Designing a minibinder against methionine-R-sulfoxide reductase B1

A tryptophan in a surface loop is the landmark of this site on the MsrB domain of methionine-R-sulfoxide reductase B1 from Drosophila melanogaster. The binder is a helical protein of 93 residues. Every structure and every effect on binding described here comes from computation, not from measurement.

Target sequence: KEELRKRLTPVQYQVTQEAGTERPFTGCYNKHYEKGVYQCIVCHQDLFSSETKYDSGCGWPAFNDVLDKGKVTLHRDASIPGGNILLLIAHPERIRTEVRCARCNAHMGHVFEDGPKPTRKRYCINSASIEFVNA

Starting binder: GLEEEFKILFKLLFKEYKKETGIDSKKEYKKFIKLVKKLAKEKDNDKKIEILKEIQDNLLKLMNKFPDINSQYMEDLFHLIPKYKKKLKEENQ

Backbone model:
């Protein structure tokens, strides 16, 4: 949308509106562990607590839980460059699960099942999709 | 195993880069495959972790040297490294 292009940086727009992924280890929240809440950059809905943030070593901010399950929607992501569908059929574990803001549908990142106990979830979220607010 | 996933992803990454840019990075591809083979031969989990860090460090260097080398395969490679590390850590327990 025209207003979002004016308000958002190009990378924020690419990530939230075009389902892009920021380069690993470049996001401003990668090594950010201040107490507070991470909001959707588009609609400002509270999404993740600093208390669930941890260092996964993956190159993007990682959270082991969302503030409330209704705050995000999960979508099957079978996209792959070059359309190599035979790879996905042979290795269905490579199908990713996209995470979007439930309120505005902005793309946030993906969730994986290799996170720490008790949730075992790793919400791998682009810094460009969120904004930190101090507690 | 996860070593085969590394080989597949590196093959696809460099194939996509050549398709997109016309640039042949065969030296870089062979370097990563050599590291993956070293990882597969290693028996000591602590040394495997060191090789994984070497792979990650070289991926970051690759991104700096070839700023146009960006794709979902690059993302998958970065996600595979901590996944491998967690698997090794659980095996040591």
């Amino acid at each position: 949308k025209e207003e979002l292009r004016k308000r958002l940086t190009p990378v924020q727009y690419q990530v939230t509106q075009e389902a892009g992924t920021e380069r690993p280890f470049t996001g401003c929240y990668n090594k950010h562990y201040e107490k507070g809440v991470y909001q959707c950059i588009v609609c400002h809905q509270d999404l993740f607590s600093s208390e669930t943030k941890y260092d996964s070593g993956c190159g993007w901010p990682a959270f082991n839980d969302v503030l409330d399950k209704g705050k995000v929607t999960l979508h099957r992501d079978a996209s792959i460059p070059g359309g190599n569908i035979l790879l996905l059929i042979a290795h269905p574990e490579r199908i990713r699960t996209e995470v979007r803001c439930a309120r505005c549908n902005a793309h946030m990142g993906h969730v994986f099942e290799d996170g720490p106990k008790p949730t075992r979830k790793r919400y791998c979220i682009n810094s460009a999709s969120i904004e930190f607010v101090n507690a | 195993g996860l070593e085969e996933e590394f080989k597949i992803l590196f093959k696809l990454l460099f194939k996509e880069y050549k398709k997109e840019t016309g640039i042949d990075s065969k030296k870089e591809y062979k370097k990563f495959i050599k590291l993956v083979k070293k990882l597969a031969k290693e028996k000591d989990n602590d040394k495997k972790i060191e090789i994984l860090k070497e792979i990650q460090d070289n991926l970051l260097k690759l991104m700096n040297k070839f700023p146009d080398i960006n794709s979902q395969y690059m993302e998958d490679l970065f996600h595979l490294i901590p996944k491998y590390k967690k698997k090794l850590k659980e095996e040591n327990q």

At the start, the binder's fourth helix lays Glu75, Phe78 and His79 against that tryptophan, Trp60. Its third helix covers target Arg23, Pro24 and Phe25, and its first reaches target Arg94. All replacements are in the binder, and the partners they contact are in the target. Each design is built from and compared with the working design, the best so far, and only helpful sets of replacements are carried forward.

What do Q56K and Q72E do to the starting binder?

Prediction: The pair is predicted to be harmful. Lys56 keeps the hydrogen bond to the backbone of target Gly57 but leaves Phe25. Glu72 still rests on target Pro81, without the glutamine's hydrogen bond to Ser79 or its packing against Arg96. Either loss could be responsible.

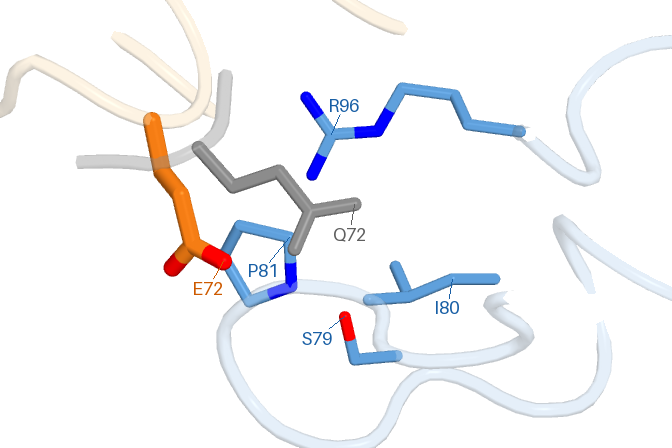
Q72E, with the old side chain in gray, the new one in orange, and target Ser79, Ile80, Pro81 and Arg96 in blue. Here and below, any dashes link polar atoms that lie close in one sampled model; the text goes by what most predictions agree on, which may be fewer bonds.

How does the binder fare with M63D and K86Q?

Prediction: These replacements are predicted to be helpful, and they enter the working design. Met63, in the third helix, lies against target Arg23 and Pro24, whereas aspartate forms a salt bridge with Arg23, which also gains hydrogen bonds to binder residues 66, 69 and 70. Gln86 trades contact with target Asp114 and a hydrogen bond to Gly115 for packing on Gly115 and Pro116. A better anchored arginine may explain the gain.

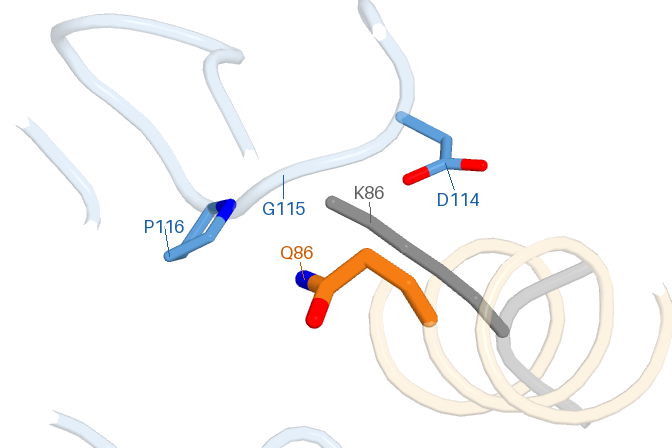
K86Q beside target Asp114, Gly115 and Pro116.

What follows from L12E, N64D, Q72E and P82V?

Prediction: The set is predicted to be harmful. Glu12 exchanges nonpolar contact with target Leu87 for a hydrogen bond to Asn84, Glu72 leaves Arg96, and Val82 leaves Ser56. Asp64 adds a salt bridge to target Arg23, but the binder's backbone at 66, 67 and 69 releases that arginine, perhaps cancelling the benefit.

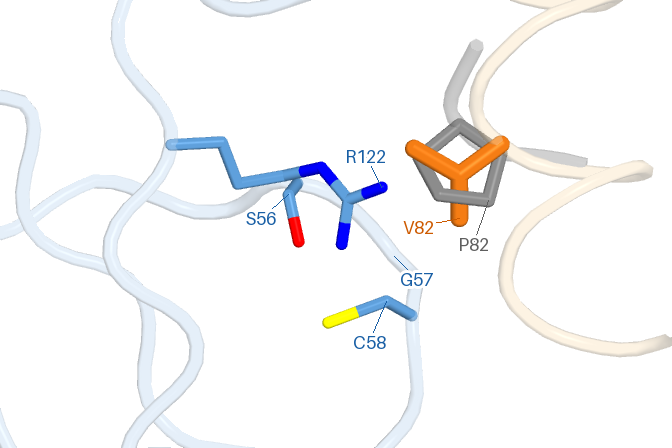
P82V with target Ser56, Cys58 and Arg122.

What happens with D63Y, Q72N, E75H and Q86K?

Prediction: This combination is predicted to be very harmful. It removes the acids that pair with target Arg23 and Arg96 and shortens the side chain that reaches Ser79. The binder cannot be placed reliably, so its new contacts are unknown.

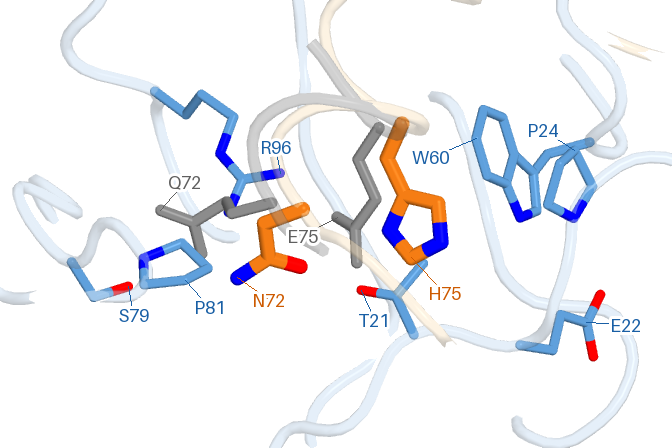
E75H and Q72N among target Thr21, Trp60, Ser79 and Arg96.

How do I8L and E75H compare with the working design?

Prediction: They are predicted to be harmless, leaving binding about level, and are not kept. His75 gives up the glutamate's salt bridge to target Arg96, stays on Thr21 and adds contact with Trp60. In the first helix, Leu8 reaches target Leu87 as well as His91. The added packing may offset the lost charge pair.

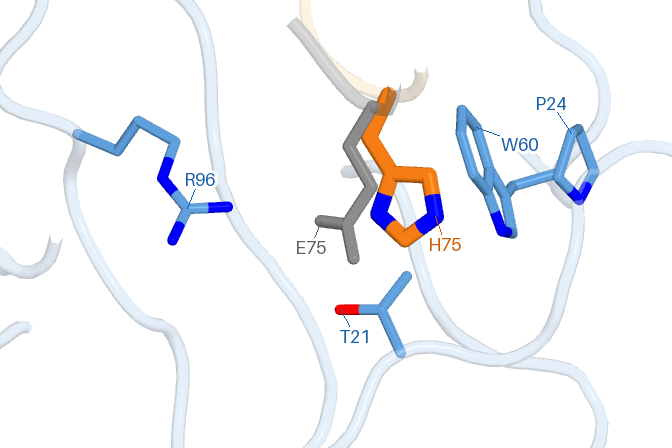
E75H near target Thr21, Pro24, Trp60 and Arg96.

What is the effect of L60I with P82A?

Prediction: The change is predicted to be helpful, and both replacements are carried forward. Ile60 sits on target Phe25 as leucine does. Ala82 retains target Cys58 but drops Ser56 and Arg122, while binder Glu75 gains contact with Trp60. These contacts do not readily explain the gain; removing a proline may let the fourth helix form more regularly.

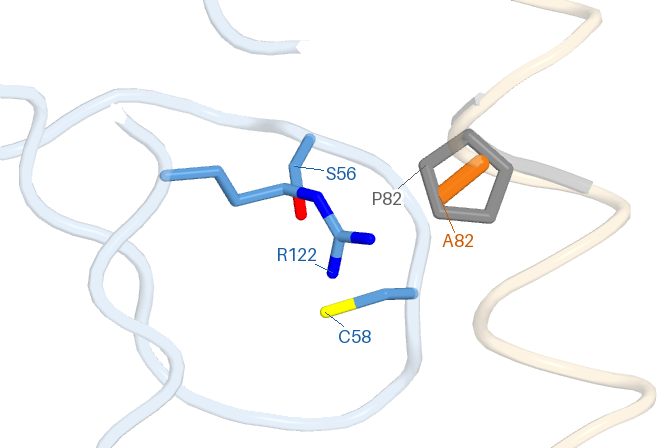
P82A facing target Ser56, Cys58 and Arg122.

What do E75N and H79N do in the fourth helix?

Prediction: Together they are predicted to be harmful. Asn75 touches target Trp60 but loses Thr21 and the salt bridge to Arg96. Asn79 preserves contact with target Phe112 and the hydrogen bond to Arg122, yet lacks the histidine ring's packing against Trp60 and Cys124. Binder Phe78 also comes off Trp60.

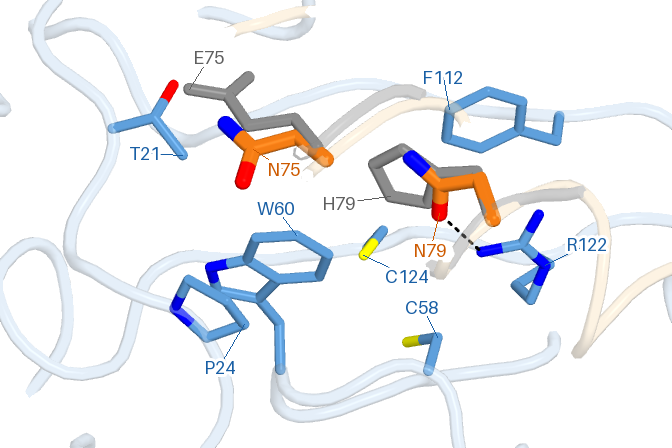
H79N and E75N around target Thr21, Trp60, Phe112, Arg122 and Cys124.

How does a design with E4H and Y73M fare?

Prediction: Both together are predicted to be harmless, with no real gain. Position 4 only grazes target His91 in either form. Met73 loses the tyrosine's hydrogen bond to the backbone of target Pro81 but lies against Pro81 and Gly82, apparently an even trade.

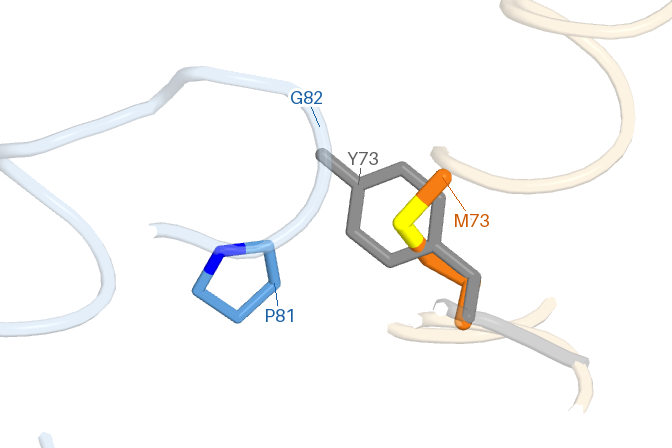
Y73M beside target Pro81 and Gly82.

What comes of Y29R, Q56K, Q72E and A82V?

Prediction: This set is predicted to be harmful. Position 29 makes no lasting contact either way. Lys56 drifts from target Phe25 and Gly57, and Glu72 loses Ser79 and Arg96. Val82 adds contact with target Arg122, which seems too little to compensate.

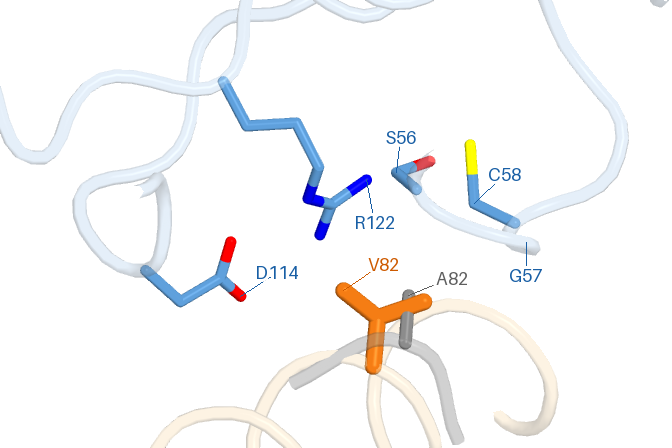
A82V with target Ser56, Cys58, Asp114 and Arg122.

What about P67Y and Y73T?

Prediction: The pair is predicted to be harmless, and the working design stands. Loop residue 67 bonds to target Arg23 through its backbone, which tyrosine can do as well as proline. The short Thr73 scarcely reaches target Pro81 and Gly82, but binder Leu12 now meets both and may fill in for it.

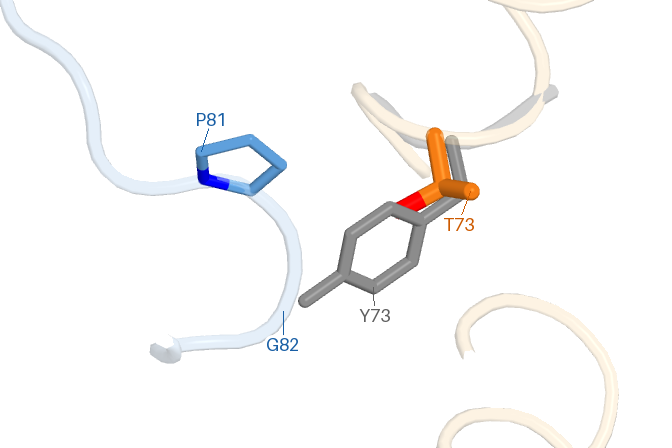
Y73T next to target Pro81 and Gly82.

How does the binder respond to D63S and E75N?

Prediction: Little changes, as these are predicted to be harmless. Ser63 holds target Arg23 by hydrogen bonds in place of a salt bridge. Asn75 again keeps only target Trp60, while binder Gln72 picks up a hydrogen bond to Arg96. Tolerance of E75N here points to H79N as the likelier problem in their earlier pairing.

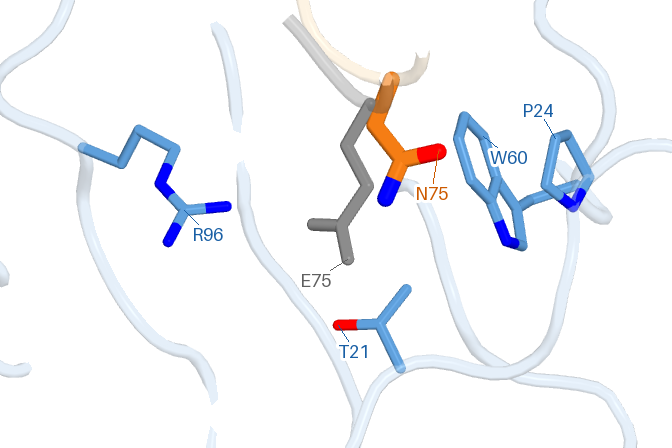
E75N near target Thr21, Pro24, Trp60 and Arg96.

What results from L12E, F32L, Q56K and E75H?

Prediction: The combination is predicted to be helpful and becomes the working design. His75 sheds the hydrogen bond to target Thr21 and the salt bridge to Arg96, and nestles against Thr21, Pro24 and Trp60, a surface that plausibly suits a ring. Lys56 here retains target Phe25 and Gly57, Glu12 largely withdraws from Leu87, and position 32 stays clear of the target. No single replacement can be credited, particularly since E75H brings no gain alongside I8L.

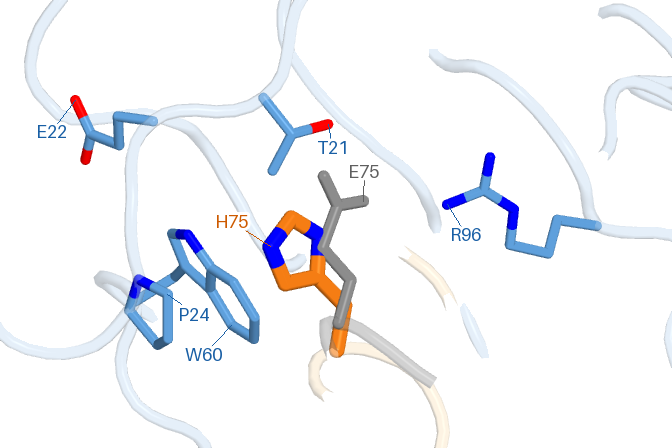
E75H among target Thr21, Glu22, Pro24, Trp60 and Arg96.

What do E54Q, N70K, A82M and K83S bring?

Prediction: They are predicted to be very harmful. In the binder's loop, Lys70 loses the asparagine's hold on target Thr21 and Arg23. Met82 spreads from target Cys58 to Ser56 and Arg122, Ser83 swaps packing on Asp114 for a backbone hydrogen bond, and position 54 remains outside the interface. The binder shifts, possibly because of the freed loop or the bulkier residue 82.

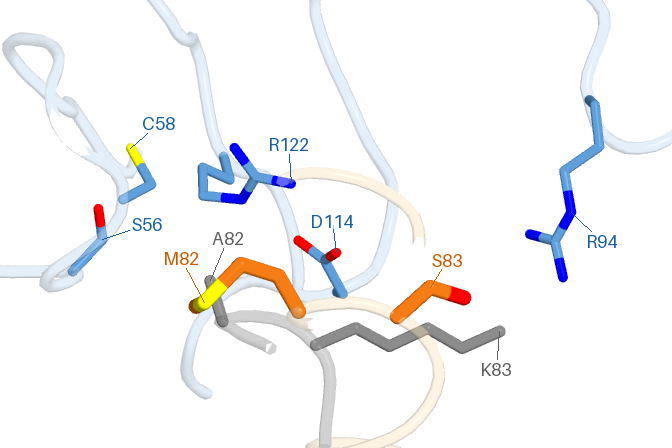
A82M and K83S with target Ser56, Cys58, Asp114 and Arg122.

How do K56H, I69Y, F78Y and H79G turn out?

Prediction: As a group they are predicted to be harmful. Gly79 has no side chain to lay against target Trp60, Phe112 and Cys124 or to bond with Arg122, a likely cost even though Tyr78 adds contact with Cys58 and Trp60. His56 loses the hydrogen bond to target Gly57, while Tyr69 preserves the backbone bond to Arg23.

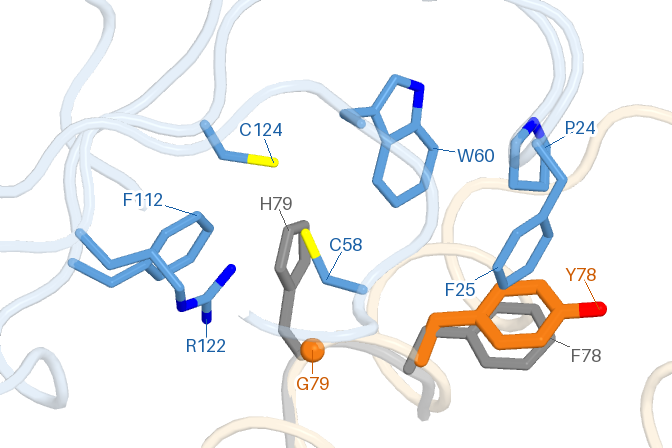
F78Y and H79G amid target Pro24, Phe25, Trp60, Phe112 and Arg122.

What is expected of Q72M with H79M?

Prediction: This pairing is predicted to be severely harmful. Met79 covers target Trp60, Phe112 and Cys124 as histidine does, but makes no hydrogen bond to Arg122. Met72 stays on target Pro81 while losing the bonds to Ser79 and Arg96. Nonpolar packing alone seems insufficient at one or both positions.

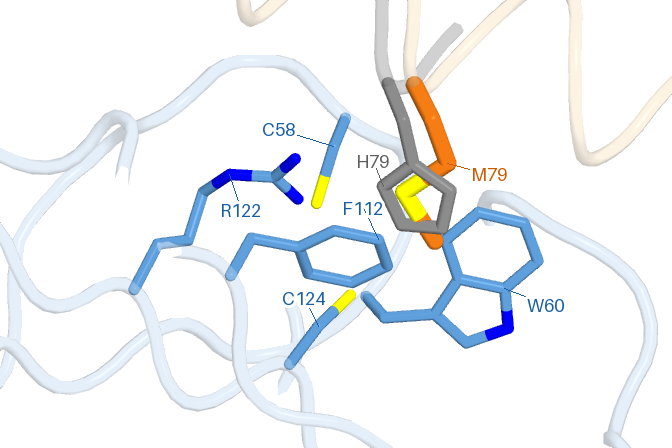
H79M with target Trp60, Phe112, Arg122 and Cys124.

What happens when K56E accompanies H79L?

Prediction: The two are predicted to be very harmful. No dependable bound arrangement emerges, so any explanation is tentative. Leucine cannot reproduce the histidine's hydrogen bond to target Arg122, and glutamate reverses the charge beside target Phe25 and Gly57.

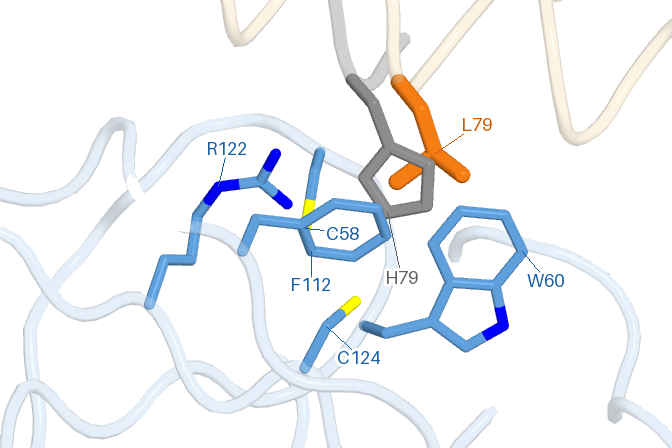
H79L beside target Trp60, Phe112, Arg122 and Cys124.

How do Q72E and Q86R affect the design?

Prediction: Their joint effect is predicted to be strongly harmful. The new contacts look attractive and do not explain this: Glu72 bonds to target Thr21 and pairs with Arg96, and Arg86 adds a bond to the Asp114 backbone. The cost may lie in residue 72 leaving target Ser79 and Pro81, and in binder Ile69 and Asn70 losing their bonds to Arg23 and Thr21.

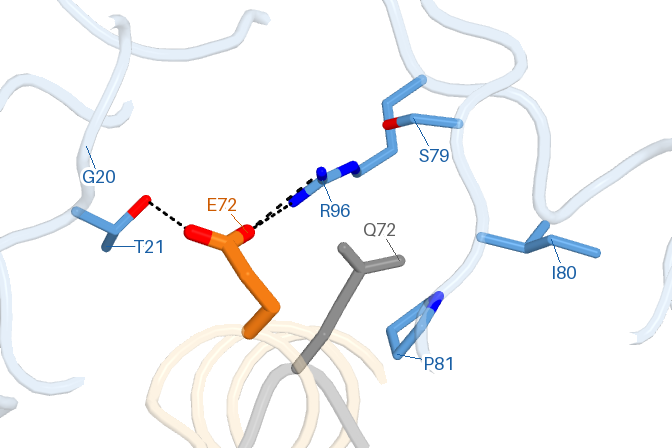
Q72E among target Thr21, Ser79, Pro81 and Arg96.

What follows from A82Y and E90Q?

Prediction: These are predicted to be very harmful. Where alanine touches just target Cys58, Tyr82 also meets Ser56, Asp114 and Arg122, and the binder moves, which suggests crowding. Neutral Gln90 also forfeits the salt bridge to target Arg120.

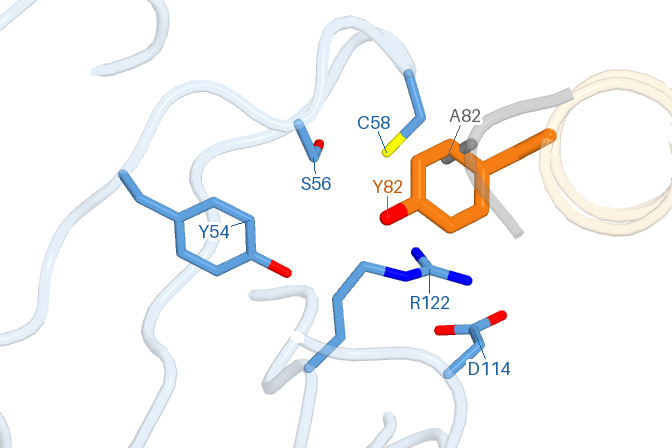
A82Y facing target Ser56, Cys58, Asp114 and Arg122.

What comes of K56Y, Y73Q, A82S and K83H?

Prediction: The set is predicted to be highly harmful. Tyr56 keeps target Gly57 but leaves Phe25, while Gln73 and Ser82 only brush their former partners, Pro81 and Cys58. His83 turns from target Asp114 to Arg94. The whole binder sits differently, so the cause cannot be narrowed to one position.

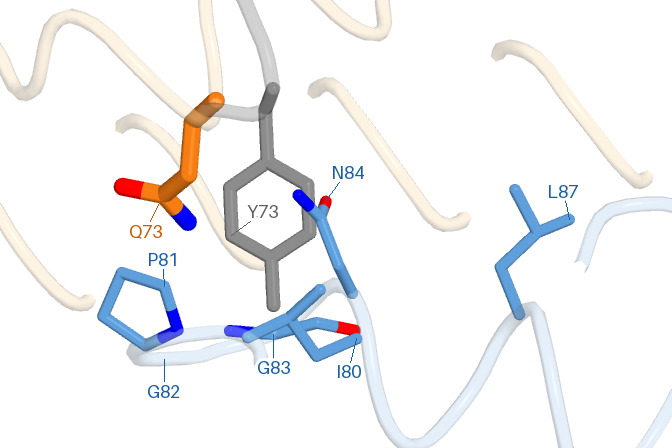
Y73Q along target Pro81, Gly82, Gly83 and Asn84.

The best design overall carries L12E, F32L, Q56K, L60I, M63D, E75H, P82A and K86Q. It is predicted to bind far better than the starting binder, and its interface is modelled with confidence.

Final binder: GLEEEFKILFKELFKEYKKETGIDSKKEYKKLIKLVKKLAKEKDNDKKIEILKEIKDNLIKLDNKFPDINSQYMHDLFHLIAKYKQKLKEENQ

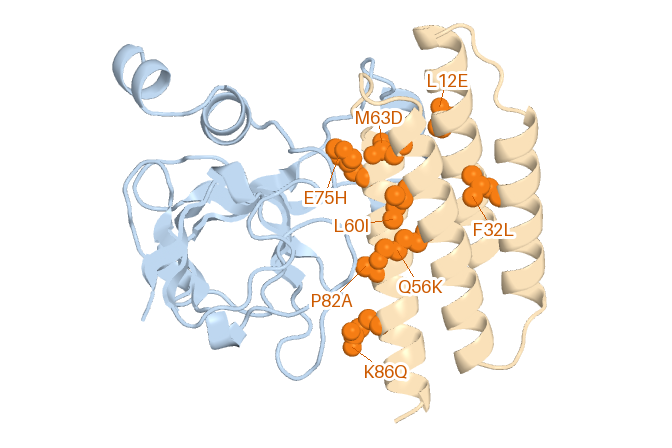
The final complex, with the target pale blue, the binder pale orange and the side chains that differ from the start as orange spheres.

The predictions favor a fourth helix whose side chains both pack and form hydrogen bonds. Binder His79 does so against target Trp60, Phe112, Cys124 and Arg122, and binder Gln72 against Ser79, Pro81 and Arg96. Every design that replaces either is predicted to bind worse, although none changes one alone. On the same helix, the favored design has alanine at 82 against target Cys58, an aromatic ring at 78 over Pro24 and Phe25, glutamine at 86 on Gly115 and Pro116, and an acid at 90 opposite Arg120. Position 75 accepts histidine, glutamate or asparagine beside target Trp60, and position 73 accepts tyrosine, methionine or threonine.

Elsewhere, the predictions favor surrounding target Arg23 with aspartate or serine at binder position 63 and the backbone of the following loop, with Asn70 anchored to target Thr21 and positions 56 and 60 covering Phe25. They argue against glutamate at 72, against a nonpolar or ringless residue at 79, and against bulky or polar substitutes for Ala82. A new salt bridge is no assurance of better predicted binding when existing hydrogen bonds are lost with it.